Fitting a minibinder to the helical face of KhpA

This site on the RNA-binding protein KhpA, from the Terrabacteria group, mixes oily leucines with polar and charged side chains. A binder must shield the former from water without stranding the latter.

The target sequence was: MKELIEYLVKELVSQPEAVTVTHEKSHQGDVYEIHVAPPDAGKVIGRGGKVANSLRTLVKAAVSKTHGRASVEIVTD

The starting 83-residue minibinder was: SIQERIKRLEAVLQDTLEVMKAATEAMPEIVENVKEKLANGEAEDPEEFTADGKRKIPELQFMLPLTQKVANKLRAMIAALRQ

Here is the predicted structure of the unmutated complex.
């Protein structure tokens, strides 16, 4: 999952080499944190957050088949 | 090693294909869940339930072509390493 999210985000940005995704397990589920170069943050969020929400909906649909929980966070520093 | 890189890429490709299947299957399930709740009278605001389904389907339809592009790139990378 982490690597898939990395590949997806790399398709959306102008500096794919700056993309990293970290994965943390918690008692509330999996947390994926997305880091991009500062100029790319808007590309990953999208107008009105639509790109970020679309990514979240994809990940949540995938984990729901195994009764899992996941959150995706875009870190804008 | 080259073989470890291929194995890692094949695992990511498998994850990618499973995500695509889950997303494709989720779209009709979203519609059926809304219909069931409306039929049972469980929805207090039928337009709120319908609006959520109307949001999630376009979001999955937006991401699926990109996910397919990732799958195609992974296949090409694996093929290149096997040469």

Two binder helices lay across target Leu4, Leu8 and Leu58, with target Glu11 and Lys65 offering charges nearby. All structures and outcomes here were computed predictions about the interface, not measurements. Each round changed the best binder so far, called the reference.

In round 1, the complex bearing Glu59→His and Leu66→Lys was predicted to be about as tight as the reference, so neither change was kept. Like the glutamate, His59 lay against target Asn53, Ser54 and Thr57 and hydrogen-bonded to the threonine. Lys66 still touched target Leu12, presumably through its hydrocarbon stem.

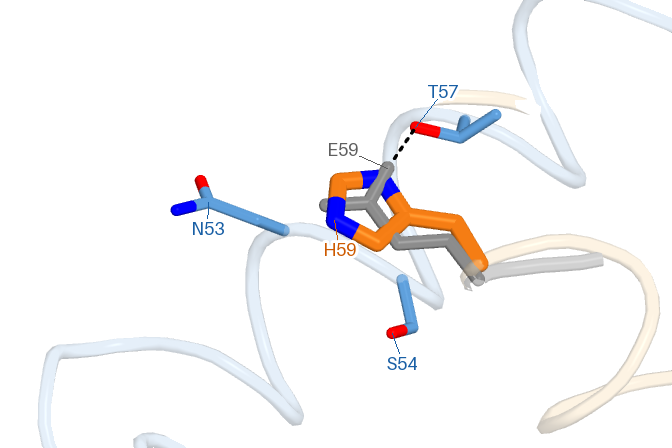
Glu59→His is shown with the old side chain in gray, the new in orange, and target Asn53, Ser54 and Thr57 in blue. Here and below, any dashes link polar atoms that lie close in one sampled model; the text follows the consensus of the predictions, so the two can differ.

In round 2, the modelled Asp15→His variant looked like a better binder and became the reference. Histidine kept aspartate's hydrogen bond to the backbone of target Met1 and also rested against that residue. The added ring contact probably outweighed binder Ala22 parting from target Ala62.

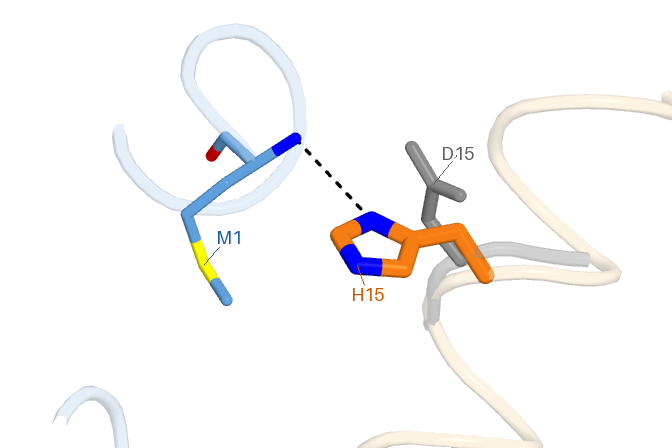
Asp15→His is shown beside target Met1.

In round 3, Glu29→Gln, Leu60→Arg and Leu66→Val seemed to leave predicted affinity far lower, and were dropped. The original residues had met target Lys65, Leu58 and Leu8, respectively, but the variant could not be placed reliably. Charge beside target Leu58 was a plausible cause, though no change was isolated.

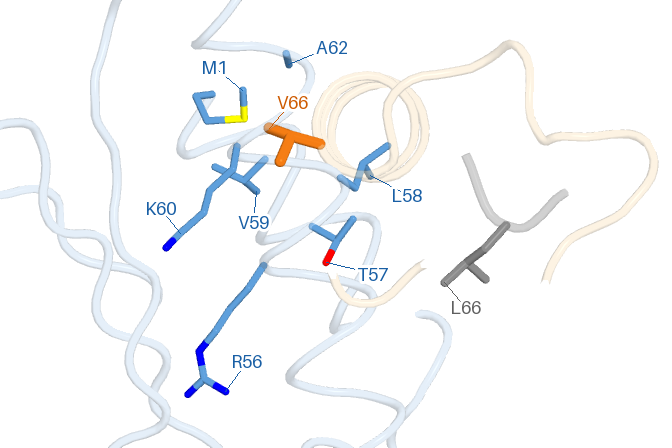
Leu66→Val is overlaid on the earlier pose, with target residues including Thr57, Leu58 and Ala62.

Versus the reference, round 4's Leu60→Ser and Phe62→His variant was predicted to be much the weaker binder and was discarded. Leu60 had covered target Thr57 and Leu58, and Phe62 target Val51 and Ser54. No dependable arrangement emerged for the variant, perhaps because both replacements gave up hydrophobic surface.

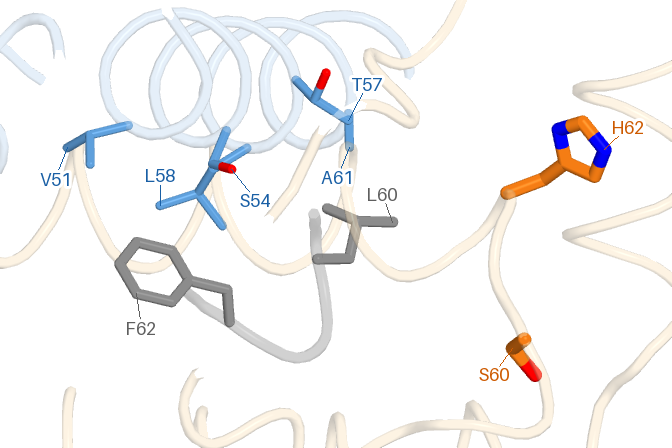
Leu60→Ser and Phe62→His are overlaid on the earlier pose, with target Val51, Ser54, Thr57 and Leu58.

After Glu29→Gln and Glu59→Tyr in round 5, the modelled binder held on more loosely, so the reference stood. Gln29 lost the salt bridge to target Lys65. Tyr59 reached target Lys50 but gave up the hydrogen bond to target Thr57, while binder Met63 left target Leu8. Any of these losses could have contributed.

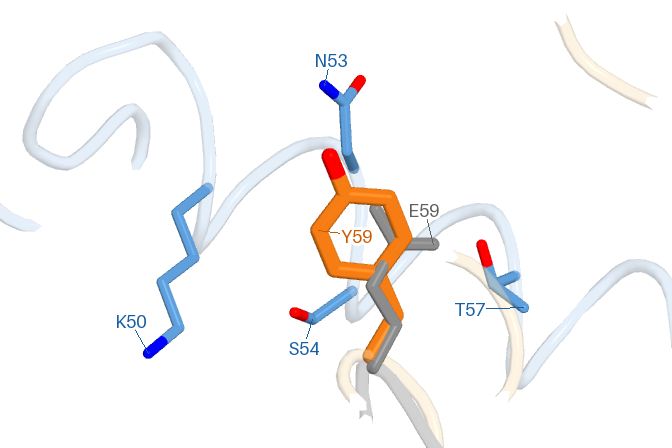
Glu59→Tyr is shown with target Lys50, Asn53, Ser54 and Thr57.

In round 6, the complex bearing Glu59→Leu, Leu66→Glu and Lys69→Phe was predicted to be far looser, and was set aside. Its geometry was too uncertain to read. Chemically, the new side chains could preserve neither Glu59's hydrogen bond to target Thr57 nor Lys69's salt bridge to target Glu11, and Glu66 may have repelled that same glutamate.

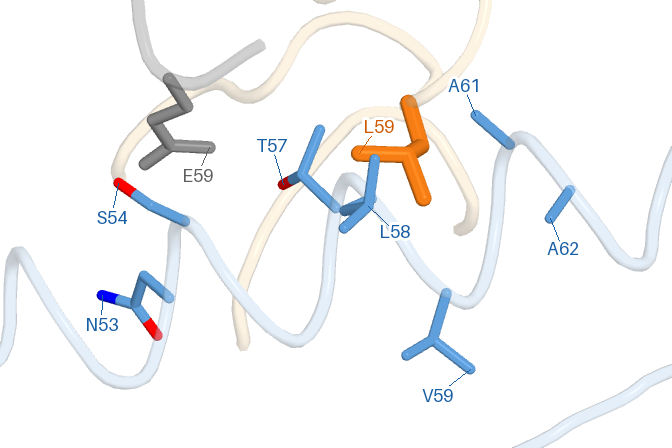
Glu59→Leu is overlaid on the earlier pose, with target residues including Asn53, Ser54 and Thr57.

In round 7, the Ala43→Pro and Thr67→Leu variant looked like a better binder in the prediction, and both changes were carried forward. Thr67 had only grazed target Leu4, Leu8 and Leu58, whereas the longer, nonpolar leucine settled against them. Filling that space was the likelier explanation, since binder loop position 43 made no lasting target contact either way, but the changes were not tested separately.

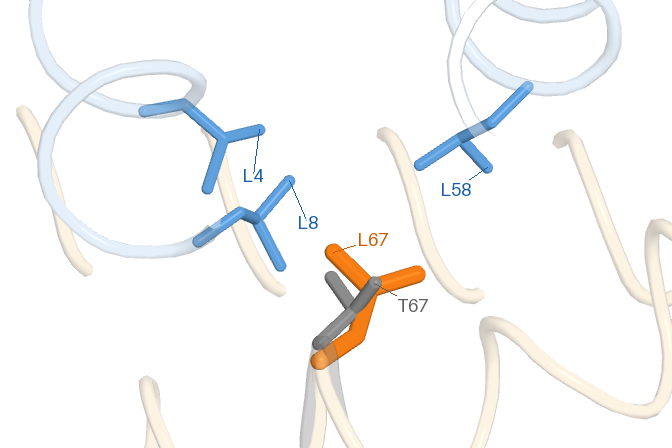
Thr67→Leu is shown with target Leu4, Leu8 and Leu58.

In round 8, Leu66→Phe appeared to leave computed affinity far lower and was rejected. Leucine had touched target Leu8, Glu11 and Leu12, while phenylalanine reached only Leu12. Flexible lysine had been tolerated here in round 1, so the ring's rigid bulk was probably the difficulty.

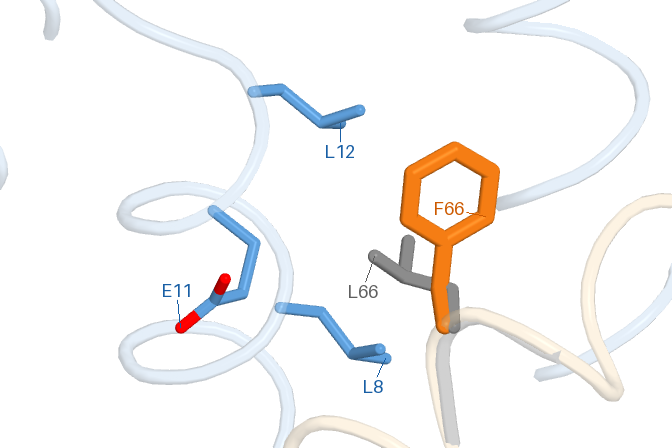
Leu66→Phe is shown with target Leu8, Glu11 and Leu12.

Against the reference, round 9's Lys7→Glu, His15→Glu and Glu59→Gln variant was predicted to be the weaker binder and was not kept. Binder position 7 stayed out of steady contact, positions 15 and 59 kept their partners, and binder Asp52 even gained a hydrogen bond to target Asn53. The contacts did not explain the decline.

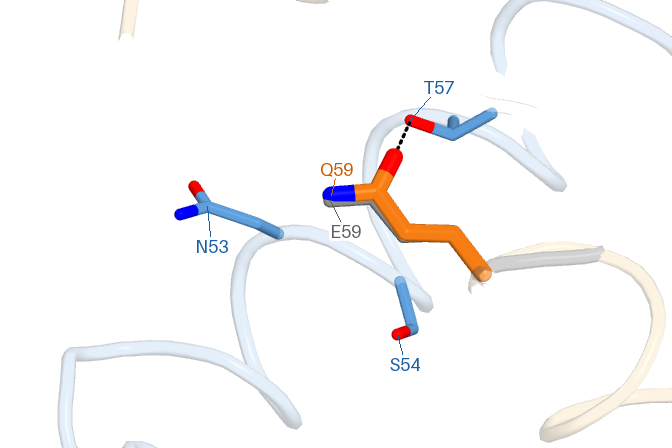
Glu59→Gln is shown with target Asn53, Ser54 and Thr57.

After Ala22→Arg and Val70→Glu in round 10, the binder was expected to hold on far more loosely, and the reference remained. Arg22 gained a hydrogen bond to the backbone of target Ala62. However, where Val70 had sat against target Tyr7 and Leu8, Glu70 left the leucine and approached target Glu11, and binder Leu66 lost its contacts. Repulsion between the glutamates may have disturbed the neighboring packing.

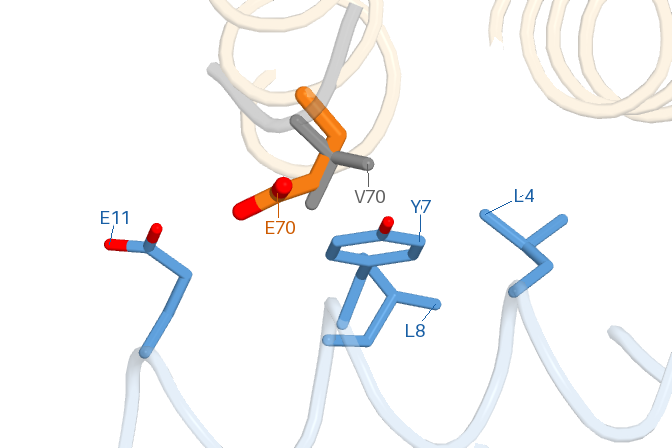
Val70→Glu is shown with target Leu4, Tyr7, Leu8 and Glu11.

In round 11, the complex bearing Ile2→Val, Arg5→Glu and Pro58→Lys was predicted to be tighter, and this variant became the reference. None of these positions consistently touched the target before or after, so contacts offered no explanation. Removing a proline might have steadied the binder's second helix, since proline cannot donate a backbone hydrogen bond.

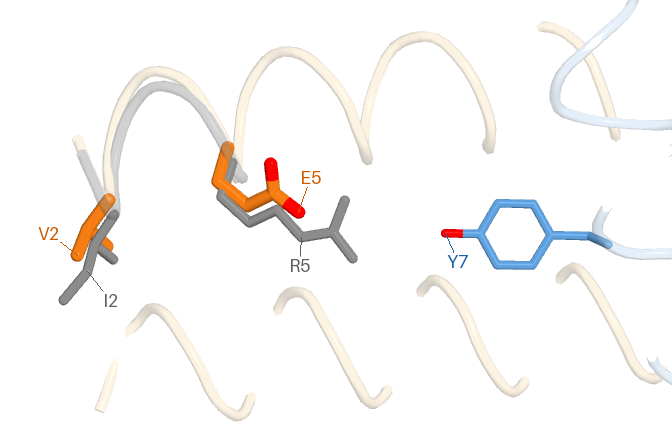
Arg5→Glu and Ile2→Val are shown with target Tyr7.

In round 12, the modelled Glu32→Gln, Lys58→Ala and Met77→Lys variant looked neither better nor worse, leaving the reference in place. Binder positions 32 and 58 still had no steady partner, and position 77 still only brushed target Tyr7. Lysine itself therefore seemed unnecessary at position 58.

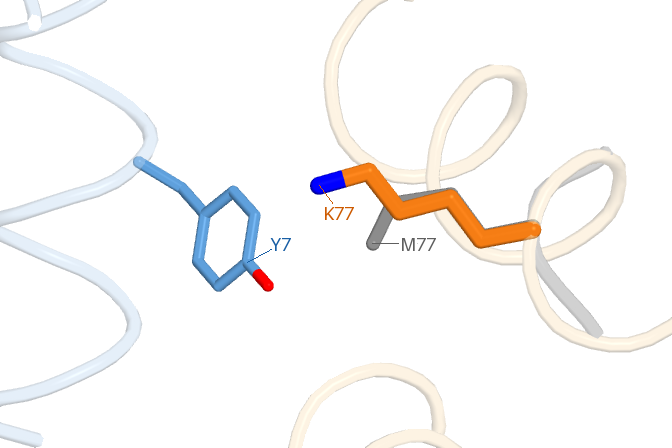
Met77→Lys is shown with target Tyr7.

In round 13, His15→Asn, Lys56→Arg and Met77→Ile seemed to leave predicted affinity where it was, and were not adopted. Arg56 still met target Thr57, and Ile77 lost a marginal contact with target Tyr7. Asn15 kept the backbone hydrogen bond to target Met1 without histidine's packing, suggesting that round 2's gain might also have reflected removing a negative charge.

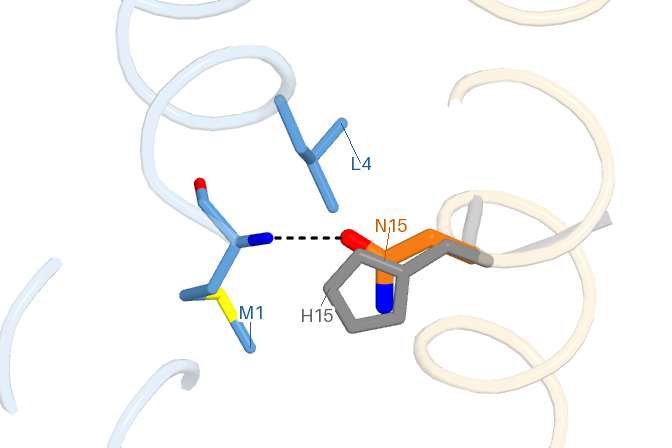
His15→Asn is shown with target Met1 and Leu4.

Versus the reference, round 14's Val19→Thr and Glu25→Asp variant was predicted to be an equally good binder and was not retained. Threonine, similar to valine in shape, still fitted against target Leu4, Leu58 and Ala62. The shorter Asp25 still formed a salt bridge with target Lys65.

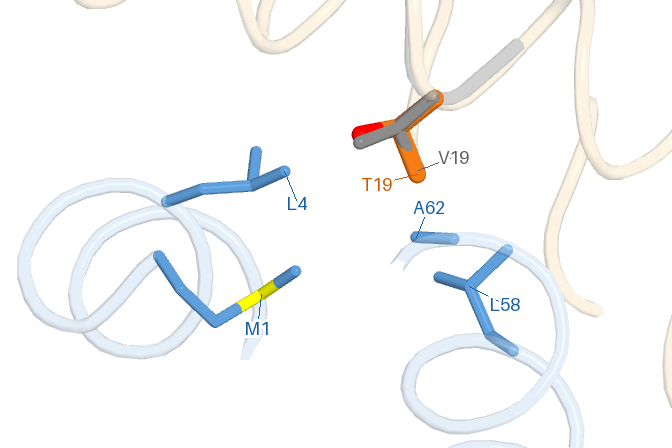
Val19→Thr is shown with target Met1, Leu4, Leu58 and Ala62.

After Phe62→Tyr in round 15, the modelled binder held on about as tightly, so phenylalanine stayed. Either ring lay against target Val51 and Ser54, and the added hydroxyl apparently contributed little.

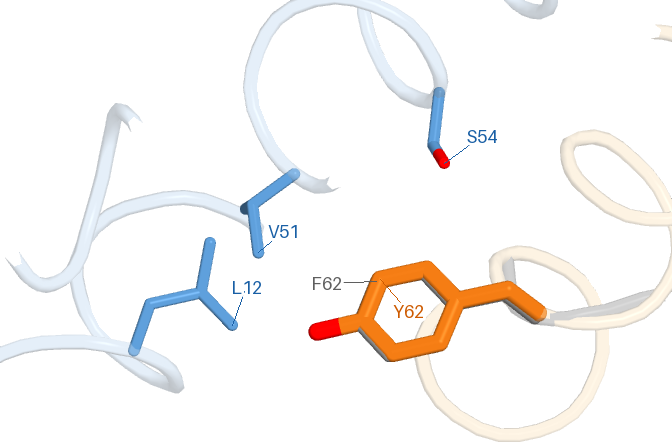
Phe62→Tyr is shown with target Leu12, Val51 and Ser54.

In round 16, the complex bearing Val12→Ile, Glu25→Gly and Glu29→Leu was predicted to be about as tight as the reference, which again stood. Ile12 kept valine's contacts with target Glu3 and Tyr7. The salt bridges to target Lys65 vanished, as did one between binder Arg8 and target Glu3. Such pairs may have been worth little in competition with water, unless another change compensated.

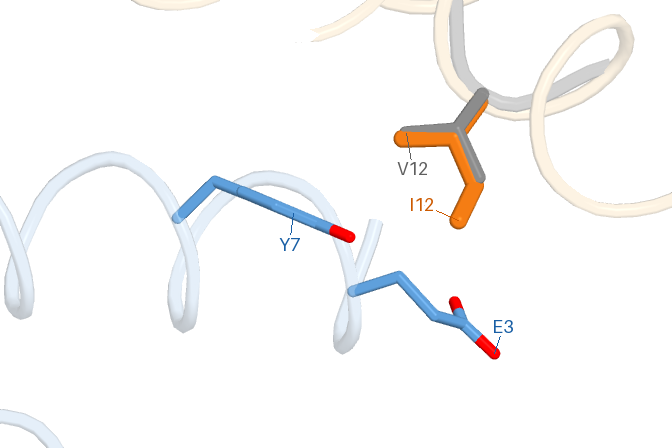
Val12→Ile is shown with target Glu3 and Tyr7.

The best design was thus the reference from round 11, carrying Ile2→Val, Arg5→Glu, Asp15→His, Ala43→Pro, Pro58→Lys and Thr67→Leu. It was predicted to bind far better than the start, with a confidently modelled interface.

Its sequence was: SVQEEIKRLEAVLQHTLEVMKAATEAMPEIVENVKEKLANGEPEDPEEFTADGKRKIKELQFMLPLLQKVANKLRAMIAALRQ

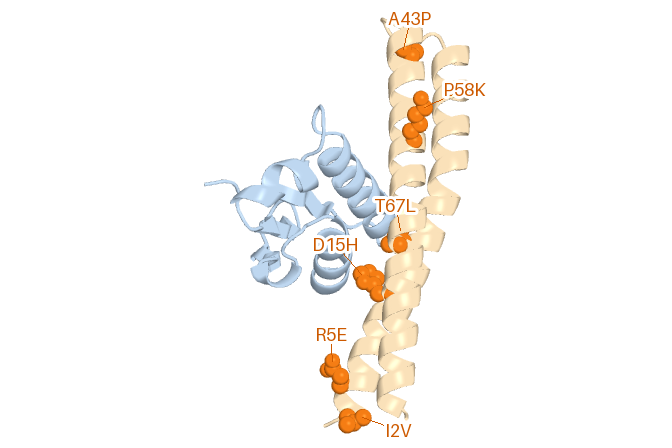
The whole final complex is shown with the target in pale blue, the binder in pale orange and the side chains that differ from the start as orange spheres.

Overall, the predictions favored a closely fitted nonpolar core, with binder Leu60, Met63, Leu66, Leu67 and Val70 covering the target's leucines, and phenylalanine or tyrosine at position 62 over target Val51. Around it, they favored histidine or asparagine at binder position 15 for the backbone of target Met1, and glutamate or histidine at 59 for target Thr57. Binder Lys69 and Lys73 paired with target Glu11 in the best design, whereas the bridges to target Lys65 appeared dispensable.

The clearest thing to avoid was phenylalanine at binder position 66. With less certainty, because the changes came in groups, the predictions also disfavored polar or charged residues at 60, acids at 66 or 70 near target Glu11, and side chains at 59 that gave up the hydrogen bond.